The target is the glutamine amidotransferase type-2 domain-containing protein, from bacteria.

Target sequence: MSDWIGHECGIAAVRLLKPLGYYVEKYGTPMYAVNKLSLLMEKQHNRGQDGAGAAAIKLDMPPGEPYIFRTRSADKNPIMQVRNRMVKSFSDARGKHPEKYQDAEWVKHNVLFAGELLLGHLRY

Starting binder sequence, the first template: DDLSNAIFKVSATLKSGARIILGLDKDKKVSLRIIDKDGNEVNVDFAFMVDEDNLSIEELKKRLKELIKDLKEFLDGQ

Modelled complex:
């Protein structure tokens, strides 16, 4: 069993204190946390040579609803691959449901990587 | 270090044996440290988005108690 938390790994974390709607209004995007997490992970790119993972945690979801969504890559450019998968969840939803995408609560419930706590893990 | 200036700390021990530590200082700055099972510090970049909402120290303590539980649940689920 590998210890995915050790001195040869890196952790990035973003905790939003406001609802996604606040960030849509202030910054023009529901992806603020994903963009911030991506920057934090890139600062540690030398630690992600063997792989990277990310997760979004949706806070205050009704009981029984899915609230943790994960992706990981052990391929070439794993940080970029993880970032691209997170971004794709937003762009796919925007393309398929452009009017609903304007509603930040709809985005939180329907876009996989829309959440208030985002985590990134980098392996060396 | 930010933890040396903390007025409030919470910690949790993960199934792996690692410890996560959240600290809050008097200037409302939040820090996150992770110590692996062997005592070595894991590299962490953390953004706690306060955004000038003027949360009180007591409200921040409450949110850190919730955050440590969320971090433990996620990190133990790996």
């Amino acid at each position: 069993m590998s210890d995915w938390i050790g001195h040869e790994c890196g952790i990035a974390a973003v905790r939003l204190l406001k609802p996604l709607g606040y960030y849509v209004e202030k910054y023009g995007t529901p992806m603020y946390a994903v963009n911030k997490l991506s920057l934090l992970m890139e600062k540690q790119h030398n630690r992600g040579q063997d792989g990277a993972g990310a997760a979004a945690i949706k806070l205050d979801m009704p009981p029984g609803e899915p609230y943790i969504f994960r992706t990981r890559s052990a391929d070439k450019n794993p940080i970029m691959q993880v970032r691209n998968r997170m971004v794709k969840s937003f762009s796919d939803a925007r393309g398929k449901h452009p009017e609903k995408y304007q509603d930040a609560e709809w985005v939180k419930h329907n876009v996989l990587f829309a959440g208030e706590l985002l985590l990134g893990h980098l392996r060396y | 270090d930010d933890l040396s200036n903390a007025i409030f700390k919470v910690s949790a021990t993960l199934k792996s044996g690692a410890r996560i530590i959240l600290g809050l200082d008097k200037d409302k700055k939040v820090s996150l440290r992770i110590i692996d099972k062997d005592g070595n510090e894991v590299n962490v970049d953390f953004a706690f988005m306060v955004d000038e909402d003027n949360l009180s120290i007591e409200e921040l303590k409450k949110r850190l108690k919730e955050l440590i539980k969320d971090l433990k649940e996620f990190l133990d689920g790996q």

The structures and the binding verdicts below all come from structure prediction; none of them was measured.

## Trial 1: Asp70 to Tyr, Gly77 to Ile

Both edits sat on the binder's helix 1. In the template, Asp70 made only slight contact with the target's Leu59 and Leu117, and Gly77 grazed the target's Arg70.

The Asp70 to Tyr, Gly77 to Ile variant was predicted to bind the target better, and it became the new template. Tyr70 now lay against the target's Ile57, Leu59, Tyr67 and Leu117, while Ile77 rested on Arg70. A likely reason is that a large aromatic ring suits this mostly nonpolar patch better than a small charged group. The two edits came together, so neither can claim the gain alone.

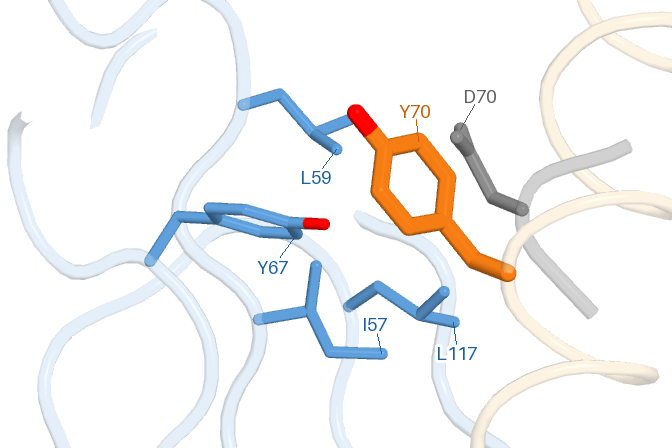
Close-up of the binder's Asp70 to Tyr edit, old side chain gray and new one orange, with the target's Ile57, Leu59, Tyr67 and Leu117 in blue. Here and below, any dashes link polar atoms that lie close in one sampled model; some don't hold up in repeat predictions, and the text doesn't count them.

## Trial 2: Val44 to Ala, Met49 to Val, Tyr70 to Asp

Val44 and Met49 belonged to the binder's strand 4. Val44 grazed the target's Ile11. Met49 paired through its backbone with Arg15 of the target and lay against Arg15, Leu16 and Tyr32. Tyr70 held the helix patch described in trial 1.

Val44 to Ala, Met49 to Val, Tyr70 to Asp was a large predicted loss for binding, and the template stayed. Asp70 kept only slight contacts, with the target's Arg15, Leu59 and Leu117. Val49 kept its backbone pairing but no longer lay against Arg15. Losing the aromatic ring at 70 probably contributed, in line with trial 1, though three edits changed at once.

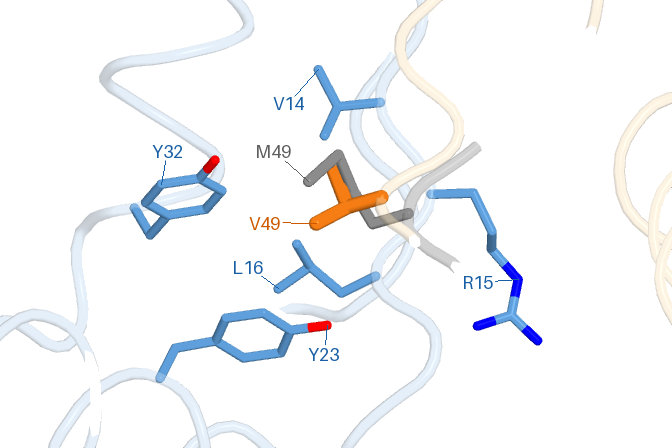
Close-up of the binder's Met49 to Val edit, with the target's Val14, Arg15, Leu16, Tyr23 and Tyr32.

## Trial 3: Glu66 to Arg, Leu67 to Tyr

These neighbors sat on helix 1. Glu66 formed a salt bridge with the target's Arg15, although it also lay near the like-charged Asp60. Leu67 rested on the target's Leu117.

The interface with the target after Glu66 to Arg, Leu67 to Tyr was predicted to be far less stable, so the template was kept. The model found no reliable placement for this variant, which leaves no new contacts to compare. One plausible factor is charge: an arginine at 66 would repel Arg15 where glutamate attracted it.

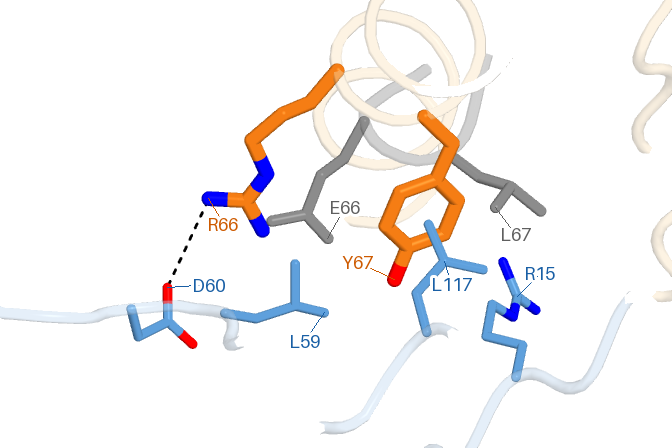
Close-up of the binder's Leu67 to Tyr and Glu66 to Arg edits, with the target's Arg15, Leu59, Asp60 and Leu117.

## Trial 4: Phe48 to Lys, Glu52 to Met

Phe48, on strand 4, lay against the target's Arg15 and Leu17. Glu52, in the loop that follows, bonded to the target's Tyr22 and formed a salt bridge with its Lys26.

The Phe48 to Lys, Glu52 to Met variant was predicted to bind the target far worse, and the template did not change. The binder docked differently: Lys48 touched only Leu17, and Met52 moved onto the target's Leu59 and Asp60. The edits gave up an aromatic contact and a salt bridge, which may explain the fall, but their shares cannot be separated.

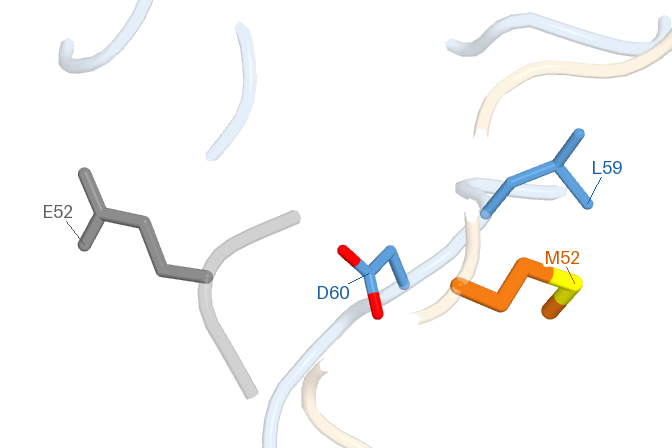
Close-up of the binder's Glu52 to Met edit, the old binder laid onto the new pose, with the target's Leu59 and Asp60.

## Trial 5: Asn40 to Glu, Met49 to Glu, Asp53 to Glu

Asn40, in a loop, rested on the target's His7. Met49 was placed as in trial 2. Asp53, in the loop after strand 4, formed a salt bridge with the target's Lys18.

Asn40 to Glu, Met49 to Glu, Asp53 to Glu was a large predicted loss for binding; the template stayed. Residues 40 and 53 kept their contacts. Glu49 kept its backbone pairing and gained a hydrogen bond to the target's Tyr32, but lost its packing against Arg15. The likeliest weak point is position 49, where a charge replaced a nonpolar side chain beside Leu16 and Tyr32.

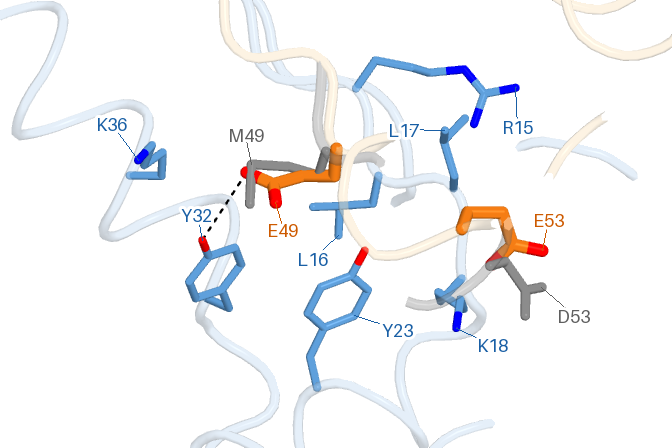
Close-up of the binder's Met49 to Glu and Asp53 to Glu edits, with the target's Arg15, Leu16, Leu17, Lys18, Tyr23, Tyr32 and Lys36.

## Trial 6: Ala18 to Glu, Asp36 to Ala, Asp45 to Glu

Ala18, on strand 2, touched the target's Ile5. Asp36, in a loop, lay on Gly6 and its side chain bonded to the backbone of His7, both in the target. Asp45, on strand 4, paired with the target's Ile11 and Ala13, bonded to Gln44 and formed a salt bridge with Lys43.

The interface with the target after Ala18 to Glu, Asp36 to Ala, Asp45 to Glu was predicted to be far less stable, and the template was retained. No trustworthy placement emerged, so the contacts cannot explain the result. Charge alone is a poor explanation at 45, since aspartate and glutamate carry the same one.

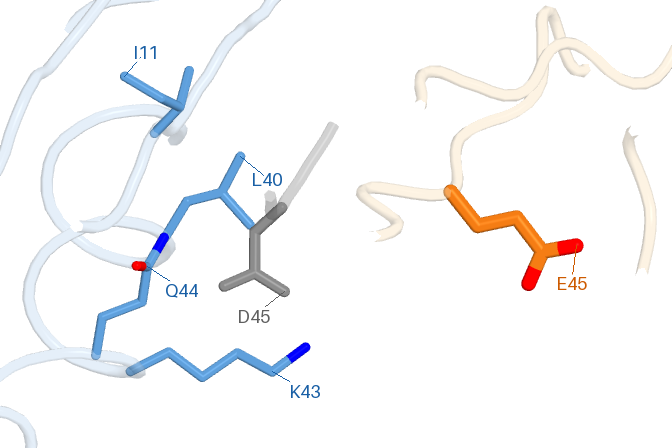
Close-up of the binder's Asp45 to Glu edit, the variant laid onto the earlier design's pose, with the target's Ile11, Leu40, Lys43 and Gln44.

## Trial 7: Asn43 to Phe, Ala47 to Glu

Both residues were on strand 4. Asn43 paired with the target's Ile11, bonded to Gln44 and lay on Arg47. Ala47 paired with the target's Ala13 and Arg15 and touched Val14 and Lys36.

The Asn43 to Phe, Ala47 to Glu variant was predicted to bind the target worse, leaving the template in place. The backbone pairing survived at both positions. Phe43 lay on Gln44 and Arg47 but lost the hydrogen bond to Gln44, and Glu47 lost contact with Val14. Swapping a polar partner for a ring at 43 may have cost something, as may the larger, charged residue at 47.

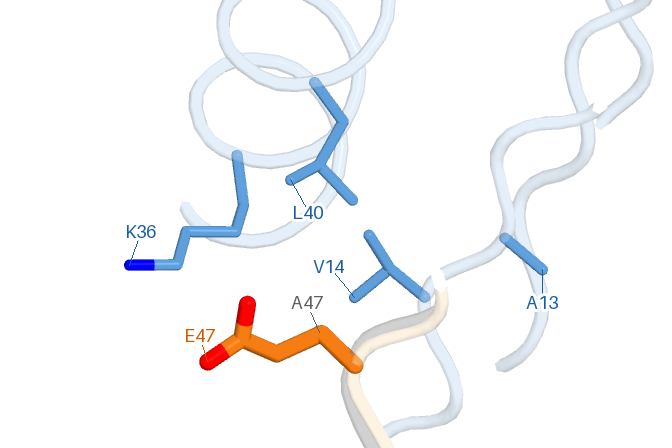
Close-up of the binder's Ala47 to Glu edit, with the target's Ala13, Val14, Lys36 and Leu40.

## Trial 8: Ile34 to Val, Met49 to Leu, Leu55 to Pro

Ile34, on strand 3, lay against the target's Ile11. Met49 still paired with Arg15 and touched Arg15, Leu16 and Tyr32. Leu55, in the loop before helix 1, grazed the target's Leu17.

Ile34 to Val, Met49 to Leu, Leu55 to Pro was a predicted gain for binding, and this variant became the template. Strand 4 slid along the target: Leu49 now paired with Ala13 as well as Arg15 and rested on Val14, and Asn43 paired with Cys9. Val34 and Pro55 had no lasting contact. The new pairing probably underlies the gain, but which edit caused the slide is unknown.

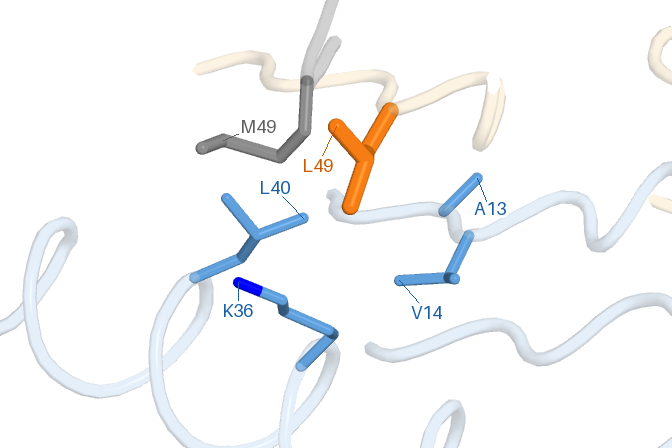
Close-up of the binder's Met49 to Leu edit, the old binder laid onto the new pose, with the target's Ala13, Val14, Lys36 and Leu40.

## Trial 9: Val44 to Ala, Asp45 to Ser

In the new template, Val44 rested on the target's Cys9 and Ile11. Asp45 paired with the same two residues, lay on Gln44 and bonded to Tyr124.

The interface with the target after Val44 to Ala, Asp45 to Ser was predicted to be about as stable as before, so the template stayed. Ala44 only grazed Cys9. Ser45 kept the strand pairing and bonded to Gln44, but lost Tyr124. Serine is also small and polar, which may be why so little changed.

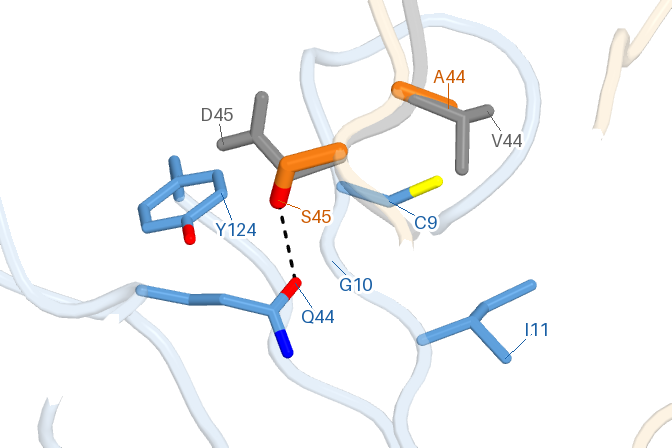
Close-up of the binder's Asp45 to Ser and Val44 to Ala edits, with the target's Cys9, Gly10, Ile11, Gln44 and Tyr124.

## Trial 10: Ala47 to Leu, Leu49 to Ile

Ala47 now paired with the target's Ile11 and Ala13 and touched Leu40. Leu49 paired with Ala13 and Arg15 and rested on Val14.

The Ala47 to Leu, Leu49 to Ile variant was predicted to bind the target far worse, and the template held. Strand 4 slid back to its pairing from before trial 8. Leu47 gained contacts with Val14 and Lys36, and Ile49 touched Arg15, Leu16 and Tyr23. Extra bulk at 47 may not fit the template's pairing, though the change at 49 could equally have moved the strand.

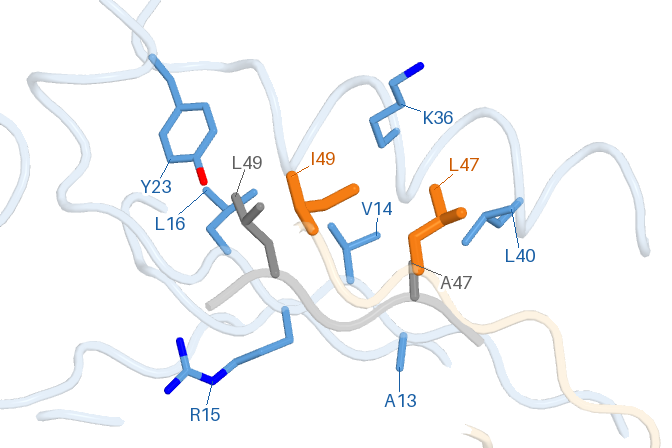
Close-up of the binder's Leu49 to Ile and Ala47 to Leu edits, the old binder laid onto the new pose, with the target's Ala13, Val14, Arg15, Leu16, Tyr23, Lys36 and Leu40.

## Trial 11: Phe46 to Ser, Asp51 to Gln

Phe46, on strand 4, lay against the target's Ile11. Asp51, at the strand's far end, paired with Arg15, bonded to Tyr23 and Tyr32, and touched Leu16.

Phe46 to Ser, Asp51 to Gln was a predicted loss for binding, and the template stayed. Ser46 barely reached Ile11 and Gln44. Gln51 touched Leu16 and Leu17 but lost both tyrosine bonds. The lost aromatic contact and the lost polar bonds are both plausible causes.

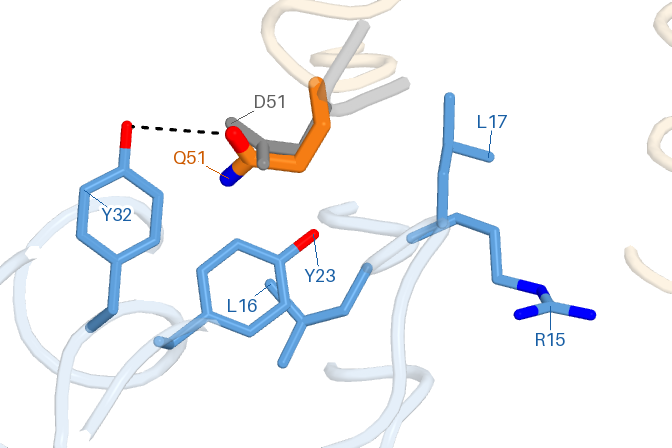
Close-up of the binder's Asp51 to Gln edit, with the target's Arg15, Leu16, Leu17, Tyr23 and Tyr32.

## Trial 12: Ala47 to Gly, Ile77 to Leu

Ala47 paired with the target's Ile11 and Ala13 and touched Leu40. Ile77, near the end of helix 1, rested on the target's Arg70.

The interface with the target after Ala47 to Gly, Ile77 to Leu was predicted to be about as stable as before; the template was kept. Gly47 held the pairing without touching Leu40, and Leu77 stayed on Arg70. Both replacements resemble the originals in size and polarity, which fits the small effect.

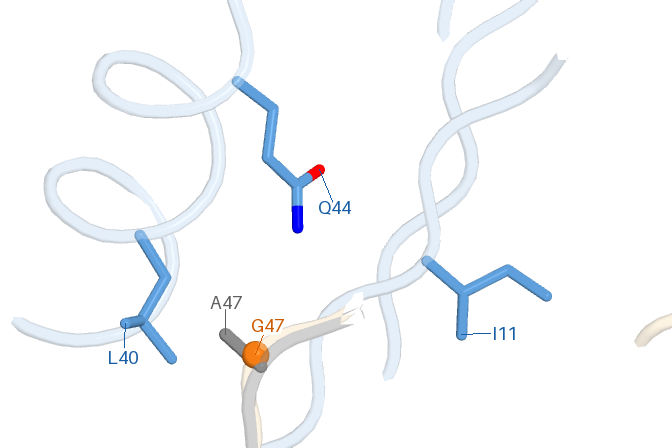
Close-up of the binder's Ala47 to Gly edit, with the target's Ile11, Leu40 and Gln44.

## Trial 13: Phe46 to Tyr, Ala47 to Lys, Glu66 to His

Phe46 and Ala47 were placed as in trials 11 and 12. Glu66, on helix 1, formed a salt bridge with the target's Arg15.

The Phe46 to Tyr, Ala47 to Lys, Glu66 to His variant was predicted to bind the target far worse, so the template remained. Tyr46 only grazed Ile11 and Gln44. Lys47 kept its pairing and reached Leu40 and Gln44. His66 had no lasting contact, and the lost salt bridge is one likely cost among three edits.

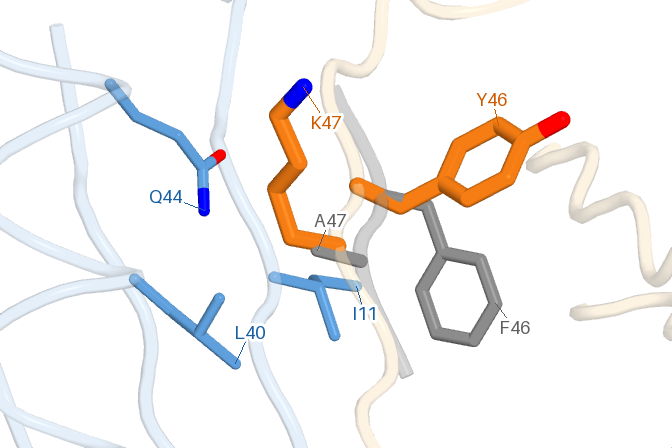
Close-up of the binder's Ala47 to Lys and Phe46 to Tyr edits, with the target's Ile11, Leu40 and Gln44.

## Trial 14: Asn43 to Asp, Glu66 to Asp

Asn43 paired with the target's Cys9 and lay on Glu8. Glu66 again held Arg15.

Asn43 to Asp, Glu66 to Asp was a predicted loss for binding, and the template did not change. Asp43 formed a salt bridge with the target's Arg47, but sat close to the like-charged Glu8. Asp66 only grazed Arg15. The shorter acid probably reached Arg15 less well, and repulsion at 43 may have added to the cost.

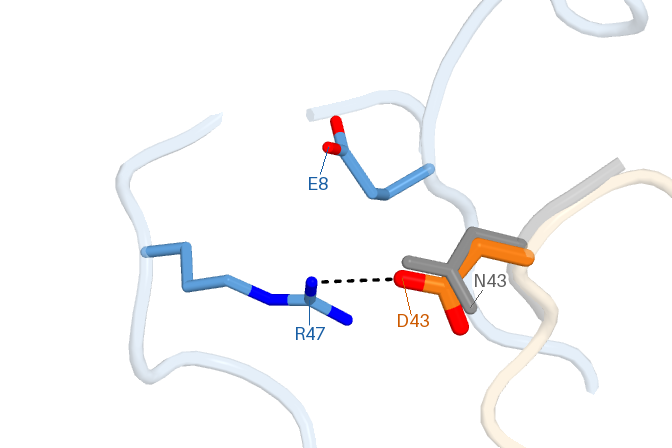
Close-up of the binder's Asn43 to Asp edit, with the target's Glu8 and Arg47.

## Trial 15: Leu67 to Lys, Leu75 to Phe

Both residues were on helix 1. Leu67 grazed the target's Ala13, Leu117 and Leu119. Leu75 lay against the target's Trp4, Ile11 and His121.

The interface with the target after Leu67 to Lys, Leu75 to Phe was predicted to be far less stable, and the template was retained. Again no dependable placement emerged, so there are no new contacts to read. A charged lysine facing nonpolar residues at 67 is a plausible cause, but the effect of Phe75 cannot be judged.

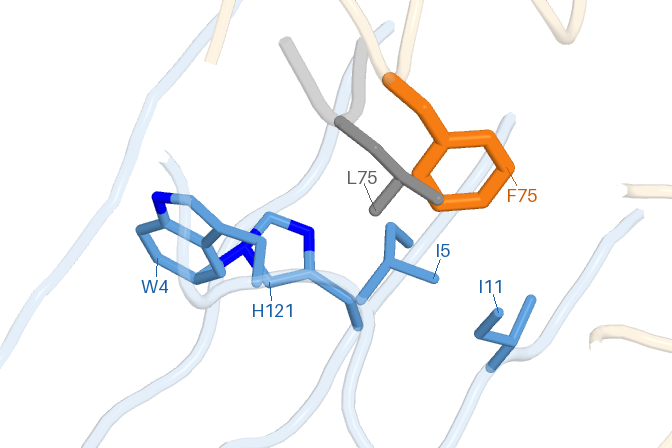
Close-up of the binder's Leu75 to Phe edit, with the target's Trp4, Ile5, Ile11 and His121.

## Trial 16: Asn43 to Leu, Asp45 to Met

Asn43 paired with the target's Cys9 and lay on Glu8. Asp45 paired with Cys9 and Ile11, touched Gln44 and bonded to Tyr124.

The Asn43 to Leu, Asp45 to Met variant was predicted to bind the target far worse, and the template stayed. Met45 gained many contacts, among them the target's Ile11, Leu40 and Leu122, yet strand 4 slid back to its older pairing, as in trial 10. That slide is a likelier reason than any lack of contact.

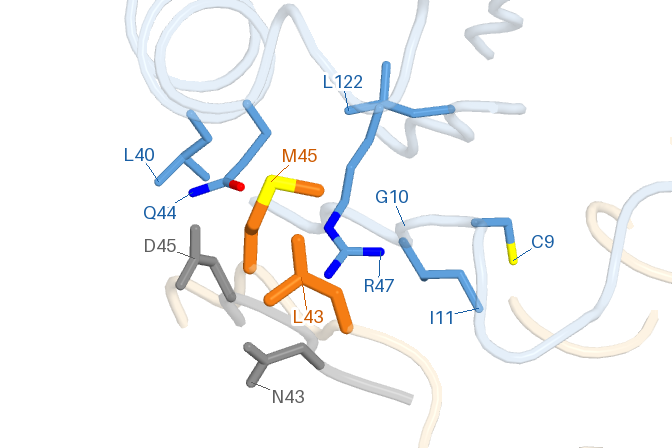
Close-up of the binder's Asp45 to Met and Asn43 to Leu edits, the old binder laid onto the new pose, with the target's Cys9, Gly10, Ile11, Leu40, Gln44, Arg47 and Leu122.

## Trial 17: Arg63 to Ile, Ile77 to Gly

Arg63, on helix 1, lay on the target's Arg15, a residue of like charge. Ile77 rested on the target's Arg70.

Arg63 to Ile, Ile77 to Gly was a predicted gain for binding, and the variant became the template. Ile63 only grazed Arg15 and Leu17, while the backbone of Gly77 bonded to the target's Arg72. Nearby, the binder's Glu52 formed a salt bridge with the target's Lys26. Relief of repulsion at Arg15 is a plausible reason, though the edits were not tested apart.

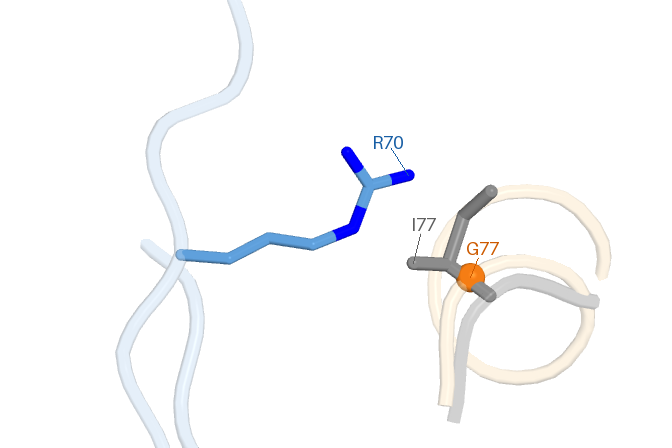
Close-up of the binder's Ile77 to Gly edit, with the target's Arg70.

## Trial 18: Asp45 to Trp, Gln78 to Asn

Asp45 paired with the target's Cys9 and Ile11, formed a salt bridge with Arg47 and bonded to Tyr124. Gln78, at the binder's end, lay on the target's Trp4, and its backbone bonded to Arg72.

The interface with the target after Asp45 to Trp, Gln78 to Asn was predicted to be about as stable as before, so the template was kept. Trp45 kept the pairing and lay on Gly10, Gln44 and Leu122, while Asn78 only grazed Arg70. New nonpolar contacts may have offset the lost polar ones.

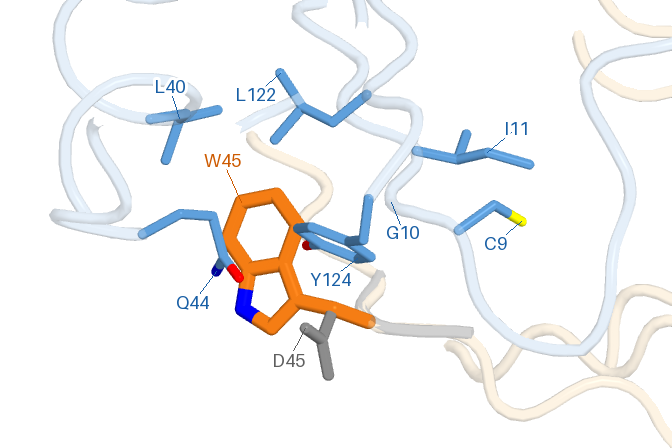
Close-up of the binder's Asp45 to Trp edit, with the target's Cys9, Gly10, Ile11, Leu40, Gln44, Leu122 and Tyr124.

## The final design

The overall best was the variant from trial 17, predicted to bind far better than the starting design. It differs from the start by Ile34 to Val, Met49 to Leu, Leu55 to Pro, Arg63 to Ile and Asp70 to Tyr; position 77 returned to glycine.

Final binder sequence: DDLSNAIFKVSATLKSGARIILGLDKDKKVSLRVIDKDGNEVNVDFAFLVDEDNPSIEELKKILKELIKYLKEFLDGQ

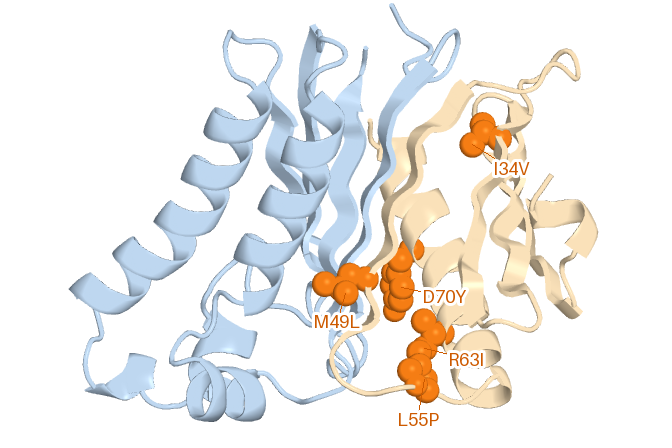
The whole final complex, target pale blue and binder pale orange, with the side chains that differ from the start shown as orange spheres.

## What this target wants from a binder

The predictions favor a binder that does two things: pairs strand 4 with the target's strand around Cys9 to Arg15, and lays helix 1 over the nonpolar surface beside it.

On strand 4, they favor a small residue at 47: glycine matched alanine, while variants with glutamate, leucine or lysine there all fell. Leucine is the best choice seen at 49; variants with valine, isoleucine or glutamate did far worse, always alongside other edits. Phenylalanine at 46 and asparagine at 43 are worth keeping, since every variant that changed them lost ground. Position 45 is more tolerant, with serine and tryptophan both about neutral.

On helix 1, the predictions favor an aromatic tyrosine at 70, glutamate at 66 to meet the target's Arg15, and leucine at 67. Position 63 seems better without a positive charge. Position 77 remains unsettled, since glycine and isoleucine each appeared in a gain.

Things to avoid are positive charge near Arg15, charge at 49, and bulk at 47. Added contacts are no guarantee either: twice, edits on strand 4 gained contacts while the strand slid out of its favored pairing, and predicted binding fell sharply. Most edits were tried in company, so these remain leanings to test one at a time.